Antibody variants against a C-deglycosylation enzyme beta subunit

The target is the beta subunit of a C-deglycosylation enzyme from the Terrabacteria group: MFDKYIVVEDSLKRVPGGVQFGVRLPYYRGLGLSMVETMDVTVDGERVPEENLTVTLGDRTVPFARRDDETDTIWNFGEIATVTARLPHELGPGEHQVGVNFGLRISYFPVPMVGQDAKTLKLVD

The starting binder is an antibody Fv: VH: QITLKESGPTLVKPTQTLTLTCTFSGFSLSTSGVGVSWIRQPPGKALEWLASIYRSGRKKNNPSLKSRLTVTKDTSKNQVVLTMTNMDPVDTATYYCARFWISDDGISALDVWGQGTLVTVSS VL: DIQMTQSPSSLSTSVGDRVTITCRASQGIYSNLAWYQQKPGKAPKLLIYAASNLQSGVASRFSGSGSGTDFTFTISSLQPEDVATYFCQQDTNGIFTFGQGTKLEIK

Computed backbone of the complex, before any changes:
């Protein structure tokens, strides 16, 4: 299982209106972004709605809520996506818990394949 | 011009399965940023969202209705089908299909609605 | 489960008056809120999306504001054709929840 590699260590960064961090799929093949059923992000235990997430893969940045359009955008094995989370309030300095819970649509599976990770990361300005 | 229309039975007996079809024109599920939702409204009461289906085939069901709901699409026919099992008199409502549109900021709204169809659940 | 509470449940006022309707979410929903108008016997019509954005083709007397948990819908000068029920709606993670509605009548 690749779950422990989902949240990228040392990747939590302050950006205007929120935070940004690195994410890997817990899957050993490439997967179309449109096949990510869920990517539940938590920051300090608070769930960030999917409407407040953006995903950057290579030079392509998209709102996560519009992932269903991304039939040609492949999240490759080992590739780090940058996830940007818009937050209602600024985070204080120091360490914060970042969690990701995936549901992946795999064509021959009757239910989404799940994976989860959470790490305490230092927020960098 | 974008239109949606609900079709199906108007009277269903308790325990039966309801099947409703939404037929739409002026857009398709290949259109960027759109999908179709089912919403119901009991007479004189609030709207209740039932289910949504996206262009990728991703689906979302109201968790309060558990596994009673199935939504499917046929992109080539511009149709979305709702199936709701084990109907009960409390399920009597006007059933709408509606297009949702996802803004560039990722926020959804139900921007075009069908006229609705009243479904009565009675012995 | 996010609940939406509208206030007031009904309102009777005069043509030309300013109308204010509020919605409160049971937890923070950022600006993920829409307002709909529903006339008797008709389907709802989208007026405002993302809390404050006026939908294309909607009269400028309609406006919305708020973020987090408290949201306000305003009709700056009530017109006779504005008699309807108004609903707020939140969207979080693709789950839509509606307020119970506010019936607006003219005295």
């Amino acid at each position: 299982m690749f779950d422990k590699y989902i949240v990228v260590e040392d990747s939590l960064k302050r950006v205007p209106g929120g935070v940004q961090f690195g994410v890997r799929l817990p899957y050993y093949r490439g997967l179309g972004l449109s096949m990510v059923e869920t990517m539940d992000v938590t920051v300090d235990g608070e769930r960030v709605p999917e409407e407040n997430l953006t995903v950057t893969l290579g030079d392509r940045t998209v709102p996560f809520a519009r992932r269903d359009d991304e039939t040609d955008t492949i999240w490759n094995f080992g590739e780090i996506a940058t996830v940007t989370a818009r937050l209602p309030h600024e985070l204080g300095p120091g360490e914060h818990q970042v969690g990701v819970n995936f549901g992946l649509r795999i064509s021959y599976f009757p239910v989404p394949m799940v994976g989860q990770d959470a790490k305490t990361l230092k927020l960098v300005d | 011009q974008i239109t949606l229309k609900e079709s199906g039975p108007t009277l269903v007996k308790p325990t039966q399965t309801l099947t409703l079809t939404c037929t739409f024109s002026g857009f398709s599920l290949s259109t960027s940023g759109v999908g179709v939702s089912w919403i119901r409204q009991p007479p004189g009461k609030a709207l209740e969202w039932l289910a949504s289906i996206y262009r990728s085939g991703r689906k979302k069901n109201n968790p309060s209705l558990k596994s009673r709901l199935t939504v499917t699409k046929d992109t080539s026919k511009n149709q979305v089908v709702l199936t709701m099992t084990n109907m009960d008199p409390v399920d009597t409502a006007t059933y709408y299909c509606a297009r949702f549109w996802i803004s560039d900021d990722g926020i959804s709204a139900l921007d075009v609605w069908g006229q609705g169809t009243l479904v009565t659940v009675s012995s | 489960d996010i609940q939406m509470t509208q206030s007031p449940s009904s309102l009777s006022t005069s043509v030309g008056d300013r109308v204010t309707i509020t919605c409160r979410a049971s937890q923070g929903i950022y600006s993920n809120l829409a307002w709909y108008q529903q006339k008797p016997g008709k389907a709802p019509k989208l007026l405002i999306y993302a809390a404050s954005n006026l939908q294309s083709g909607v009269a400028s007397r309609f406006s919305g504001s708020g973020s987090g948990t408290d949201f306000t819908f305003t009709i700056s000068s009530l017109q006779p054709e504005d008699v309807a029920t108004y609903f707020c709606q939140q969207d979080t993670n693709g789950i839509f929840t509606f307020g119970q509605g506010t019936k607006l009548e003219i005295k």

The site takes in a target loop from R47 to N52, a partly helical stretch from P63 to D69, residues R86 to P88, and nearby E37 and R105. Numbering is sequential along each chain, and residues not assigned to the heavy or light chain are the target's. All structures and binding changes here are computed predictions, unconfirmed by measurement. Each mutant is compared with the baseline, the best design up to that point.

1. Would the heavy-chain S56Y mutant bind more weakly than the starting design, or more strongly? More weakly, by prediction. This CDR-H2 serine hydrogen-bonds to D68 and R105. Tyrosine rests against D68 and T71 but makes none of those bonds, and heavy-chain R58 loses its salt bridge to E50. The ring seems a poor trade for a small, well-placed hydroxyl.

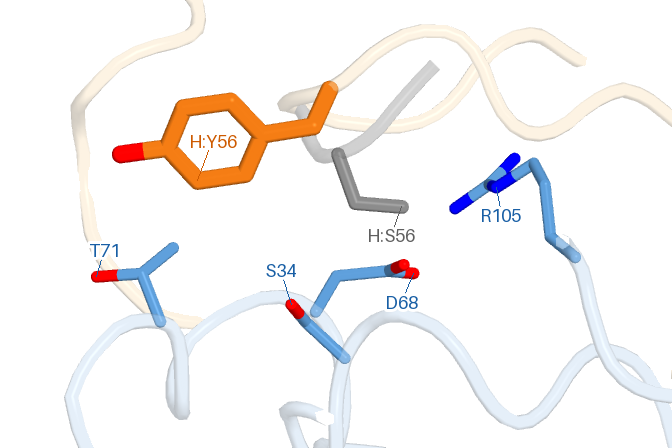
Heavy-chain S56Y, with the old side chain gray, the new one orange, and target S34, D68, T71 and R105 blue. Here and below, any dashes link polar atoms that lie close in one sampled model; the description keeps to bonds found in a majority of the models.

2. How would light-chain N93R change the interaction? It is predicted to weaken it greatly. The CDR-L3 asparagine hydrogen-bonds to the backbone of E50, while its own backbone bonds to E51. Arginine might look suited to two glutamates, but the mutant cannot be placed reliably on the target. Fit probably matters more than charge here.

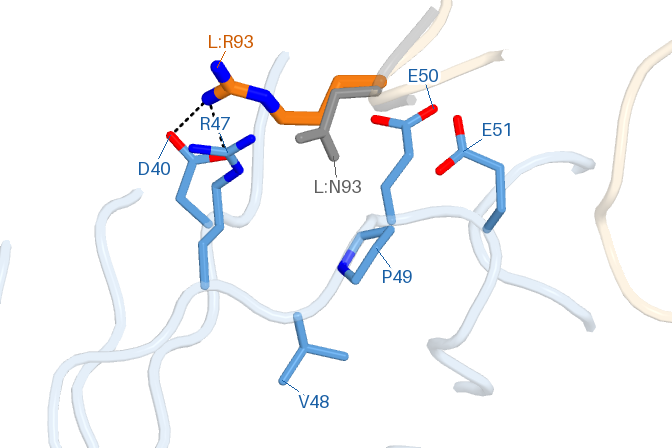
Light-chain N93R beside the target loop from R47 to E51.

3. After light-chain N32S, does the antibody bind more or less avidly? More avidly, the prediction suggests, and this mutant becomes the baseline. The CDR-L1 asparagine only grazes E51 and N52, and serine grazes E51 alone. Light-chain G94 also loses a backbone hydrogen bond to E51, so the contacts do not explain the gain.

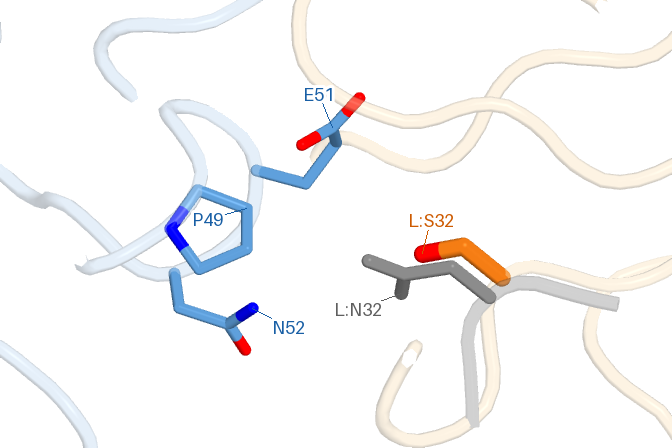
Light-chain N32S with target P49, E51 and N52.

4. Would light-chain D91S make binding weaker or stronger? Stronger is the computed answer, and the swap is kept. The CDR-L3 aspartate holds a negative charge close to E51, whereas neutral serine just brushes that glutamate. No new bond appears, so relief of repulsion is the likely benefit.

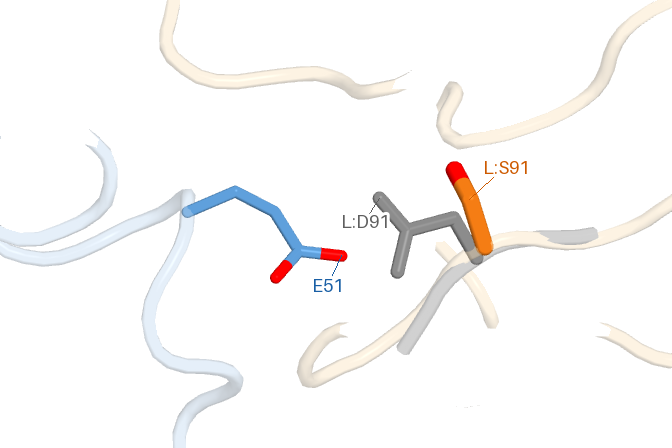
Light-chain D91S with target E51.

5. What would heavy-chain S103D do to the interaction? Little or nothing, as modelled, so serine stays. Either residue at this CDR-H3 position makes only glancing contact with R66. Aspartate forms no salt bridge, which suggests that having an opposite charge nearby is not enough.

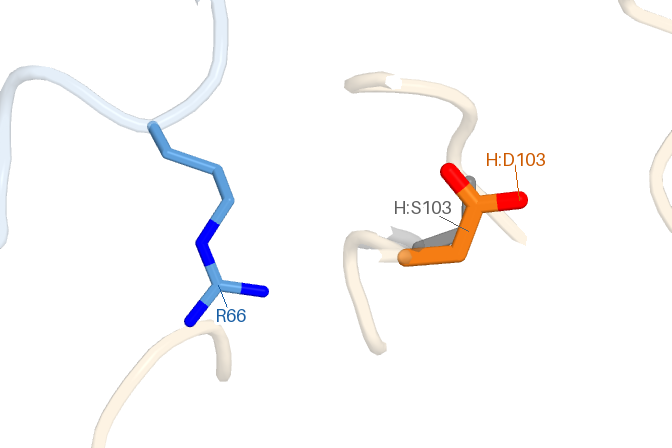
Heavy-chain S103D with target R66.

6. With heavy-chain G57R, is binding more or less avid? Less avid, according to the prediction. The CDR-H2 glycine scarcely meets R105. Arginine lies against it, and neighbouring heavy-chain S56 loses both its side-chain and backbone hydrogen bonds to R105. The added bulk appears to disrupt better contacts than it supplies.

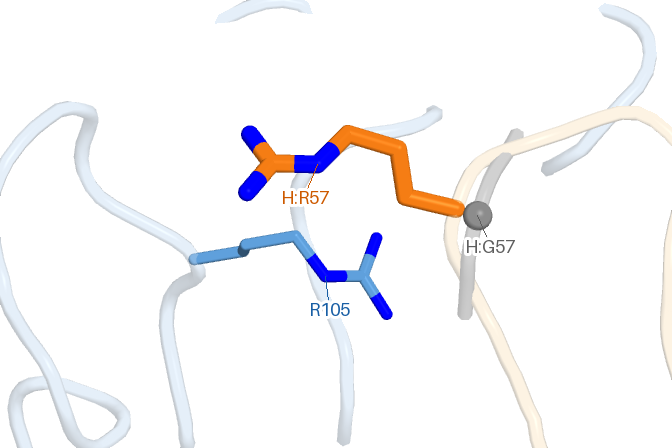
Heavy-chain G57R with target R105.

7. Would the light-chain Y30A mutant bind more weakly than the baseline, or more strongly? Far more weakly, by prediction. This CDR-L1 tyrosine nestles among P49, N52, R86, L87 and P88 and hydrogen-bonds to the R86 backbone. With alanine, no dependable binding arrangement emerges. A methyl group presumably cannot cover the same surface, and it offers no hydrogen bond.

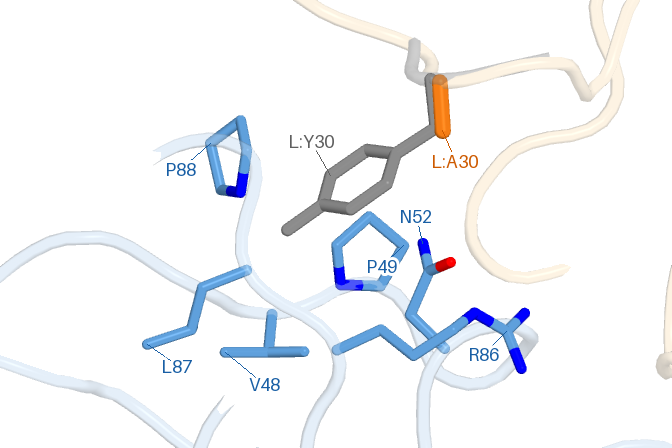
Light-chain Y30A overlaid on the baseline pose, with target P49, N52, R86, L87 and P88.

8. How would light-chain N93R affect binding now that the baseline has light-chain S32 and S91? Again a large weakening is predicted. The asparagine now leans on P49 as well as bonding to E50 and E51, and the arginine mutant's position is once more uncertain. The two serines apparently do nothing to accommodate a long side chain here.

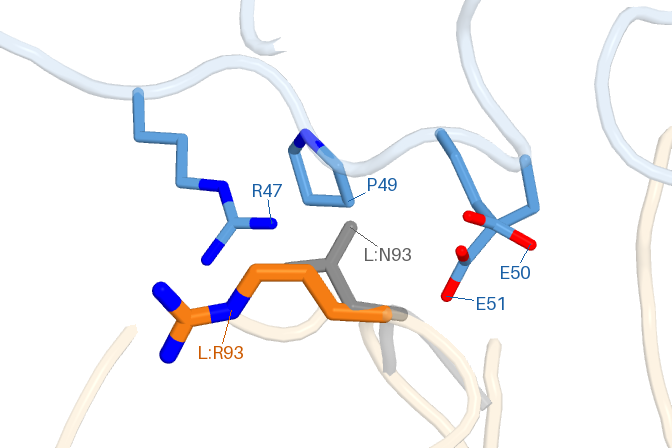
Light-chain N93R overlaid on the baseline pose, with target R47, P49, E50 and E51.

9. After heavy-chain Y54R together with light-chain T92S, does the antibody bind more or less avidly? Much less avidly, as computed. In CDR-H2, arginine keeps the tyrosine's packing against D68 and adds salt bridges to D68 and D69 and a hydrogen bond to the A65 backbone. In CDR-L3, serine gives up the threonine's close contact with P49. Further salt bridges form elsewhere, but light-chain N93 loses its bonds to E50 and E51, heavy-chain S56 loses a bond to R105, and heavy-chain R58 comes near the like-charged R105. These costs seem to outweigh the gains, though neither swap can be blamed alone.

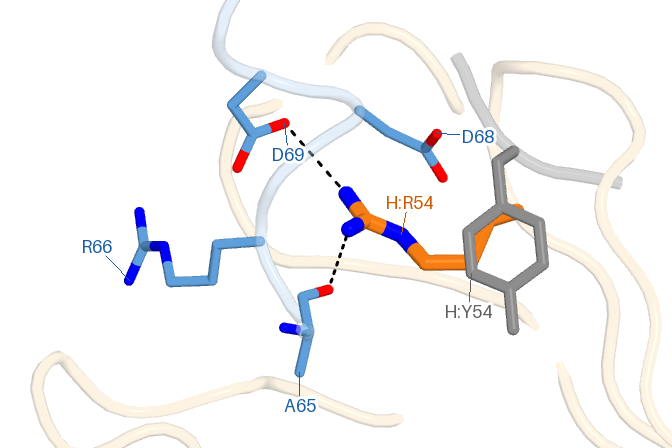
Heavy-chain Y54R with target A65, R66, D68 and D69.

10. Would pairing heavy-chain G33N with heavy-chain D105K give weaker or stronger binding? Stronger, by prediction, and both swaps join the baseline. In CDR-H1, asparagine preserves the glycine's backbone hydrogen bond to D69 and adds packing against R66. In CDR-H3, aspartate skims E51 and R86, while lysine skims only E51. R66 gains a bond to the backbone of heavy-chain S103 and loses one to heavy-chain S32. The new packing or a more compatible charge near E51 could be responsible, but their effects cannot be separated.

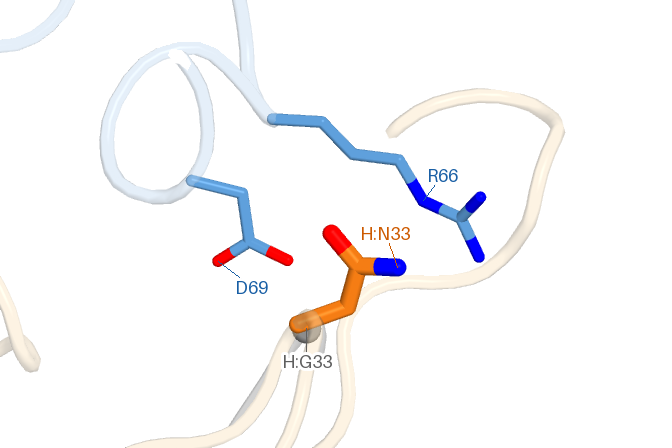
Heavy-chain G33N with target R66 and D69.

11. How would heavy-chain R58Y change the interaction? It is expected to weaken it severely. Despite sharing a charge with R67, this CDR-H2 arginine packs against that residue and E37 and forms salt bridges to E50 and D68. The tyrosine mutant has no trustworthy modelled placement, plausibly because a neutral ring cannot link those two acidic parts of the site.

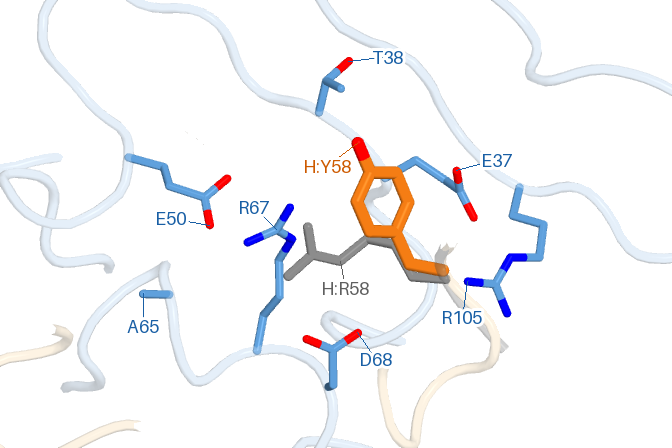
Heavy-chain R58Y overlaid on the baseline pose, with target E37, E50, R67 and D68.

12. Does heavy-chain F100L leave the antibody more or less avid? Apparently neither; predicted binding is about the same, and phenylalanine stays. Neither side chain at this CDR-H3 position touches the target consistently. The salt bridge from heavy-chain R58 to E50 disappears without evident cost, so that bridge alone may not account for the arginine's value.

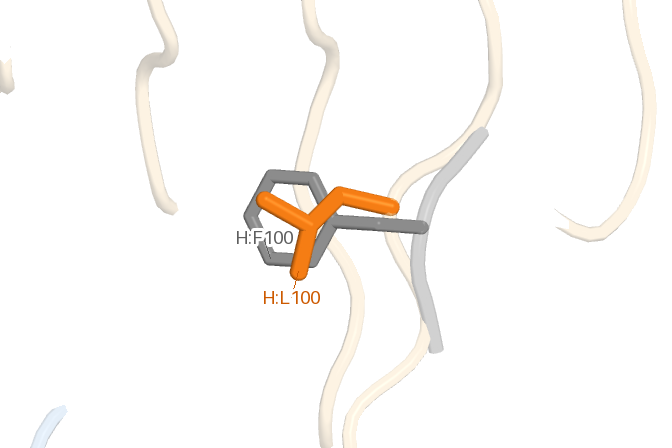
Heavy-chain F100L, with no target residue near enough to draw.

13. Would the light-chain N93T mutant be a weaker or stronger binder than the baseline? Weaker, as modelled. Threonine retains the contact with P49 and the backbone bond to E51, but lacks the asparagine's hydrogen bond to the E50 backbone. Together with the larger losses for arginine, this suggests that the position needs the amide's particular reach and geometry.

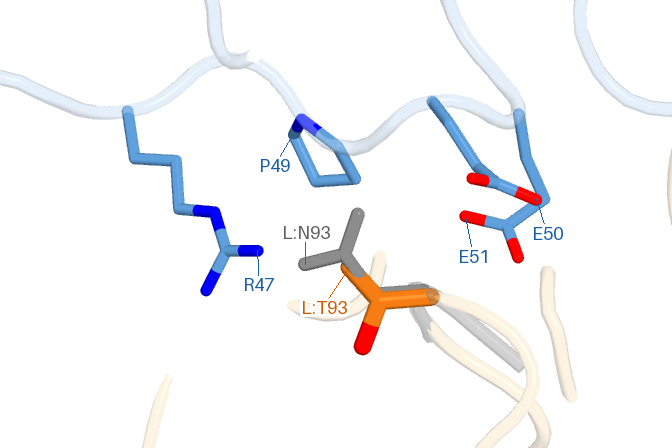
Light-chain N93T with target R47, P49, E50 and E51.

14. What would heavy-chain N33K do to binding? It is predicted to weaken it. Like asparagine, lysine lies against R66 and bonds to D69 through its backbone, but it also sets a positive charge beside R66. Heavy-chain S32 loses its hydrogen bond to D69. Repulsion and that lost bond probably outweigh a salt bridge gained between heavy-chain D104 and R66.

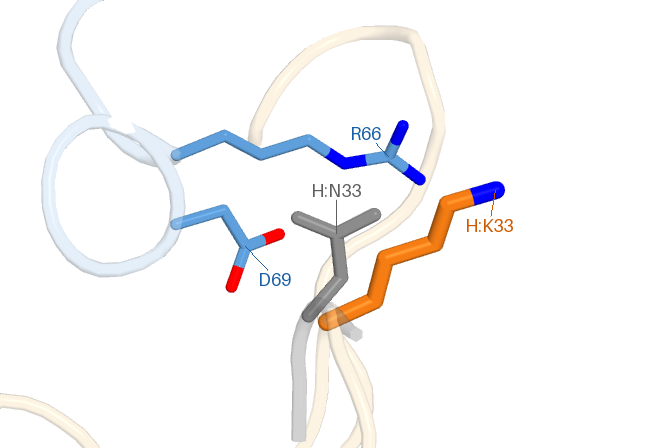
Heavy-chain N33K with target R66 and D69.

15. After heavy-chain S56N and heavy-chain G106Y together, is binding more or less avid? Far less avid, by prediction, with no reliable picture of the complex. In the baseline, the serine bonds to D68 and R105, and the CDR-H3 glycine lightly meets E51, P63 and A65. Asparagine may upset those bonds, or tyrosine may be too large for the space; the pair does not reveal which.

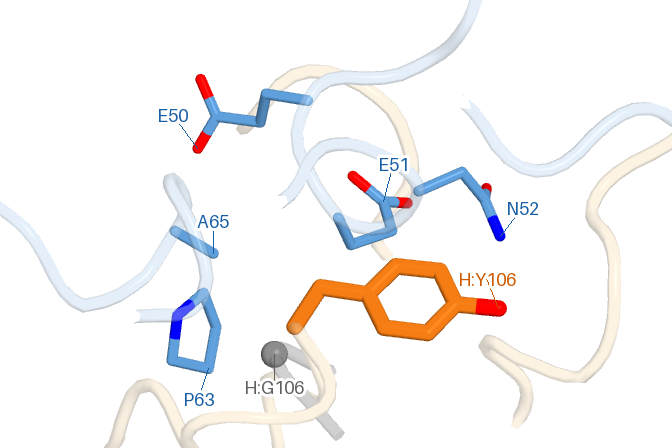
Heavy-chain G106Y overlaid on the baseline pose, with target E51, P63 and A65.

16. Would heavy-chain S32I make binding weaker or stronger? Weaker is the computed result. The CDR-H1 serine hydrogen-bonds to D69, whereas isoleucine merely rests against it, and heavy-chain R55 loses its packing with D68 and D69. A branched hydrocarbon is likely a poorer partner for this carboxylate than a hydroxyl.

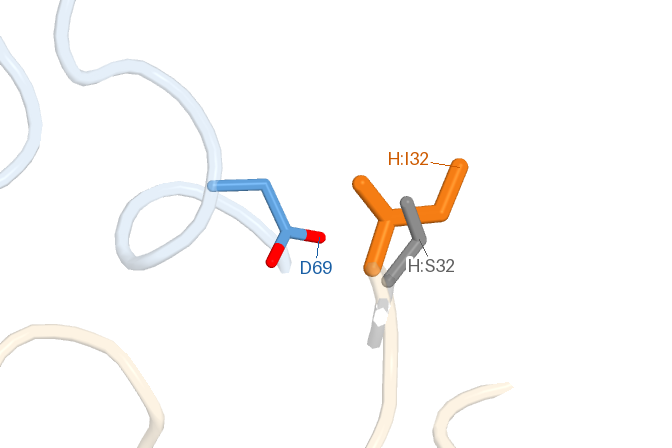
Heavy-chain S32I with target D69.

The best design is mutant 10, which carries light-chain N32S and D91S and heavy-chain G33N and D105K. It is predicted to bind far better than the start, and its interface is modelled with confidence.

Its sequence is: VH: QITLKESGPTLVKPTQTLTLTCTFSGFSLSTSNVGVSWIRQPPGKALEWLASIYRSGRKKNNPSLKSRLTVTKDTSKNQVVLTMTNMDPVDTATYYCARFWISDKGISALDVWGQGTLVTVSS VL: DIQMTQSPSSLSTSVGDRVTITCRASQGIYSSLAWYQQKPGKAPKLLIYAASNLQSGVASRFSGSGSGTDFTFTISSLQPEDVATYFCQQSTNGIFTFGQGTKLEIK

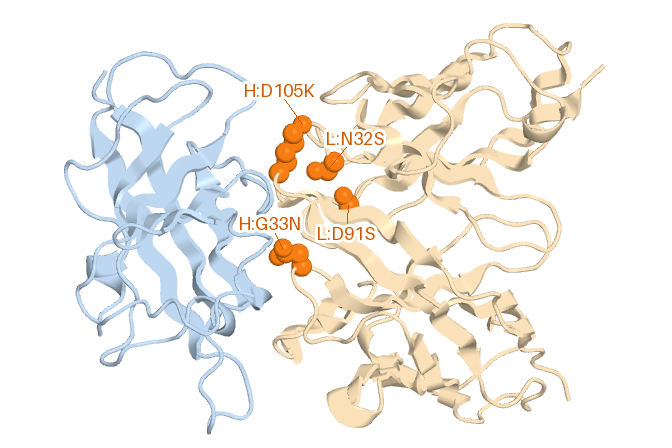
The whole final complex, with the target pale blue, the antibody pale orange, and side chains that differ from the start as orange spheres.

On the light chain, the predictions favor a broad aromatic residue, light-chain Y30, against P49 and the R86 to P88 stretch, and a short amide, light-chain N93, bonded to the loop at E50 and E51. They also prefer small, neutral serines at light-chain 32 and 91, near E51.

On the heavy chain, they favor a positive charge at heavy-chain R58 between E50 and D68, and small hydroxyls at heavy-chain S56, facing D68 and R105, and heavy-chain S32, facing D69. Heavy-chain Y54, R55 and I102 complete the contact with A65, R66, D68 and D69. Neutral heavy-chain N33 beside R66 is favored in combination with heavy-chain K105.

The predictions disfavor like charges next to E51 or R66, bulky replacements at heavy-chain 32, 56 or 57, and new packing or salt bridges that come at the expense of the existing hydrogen bonds.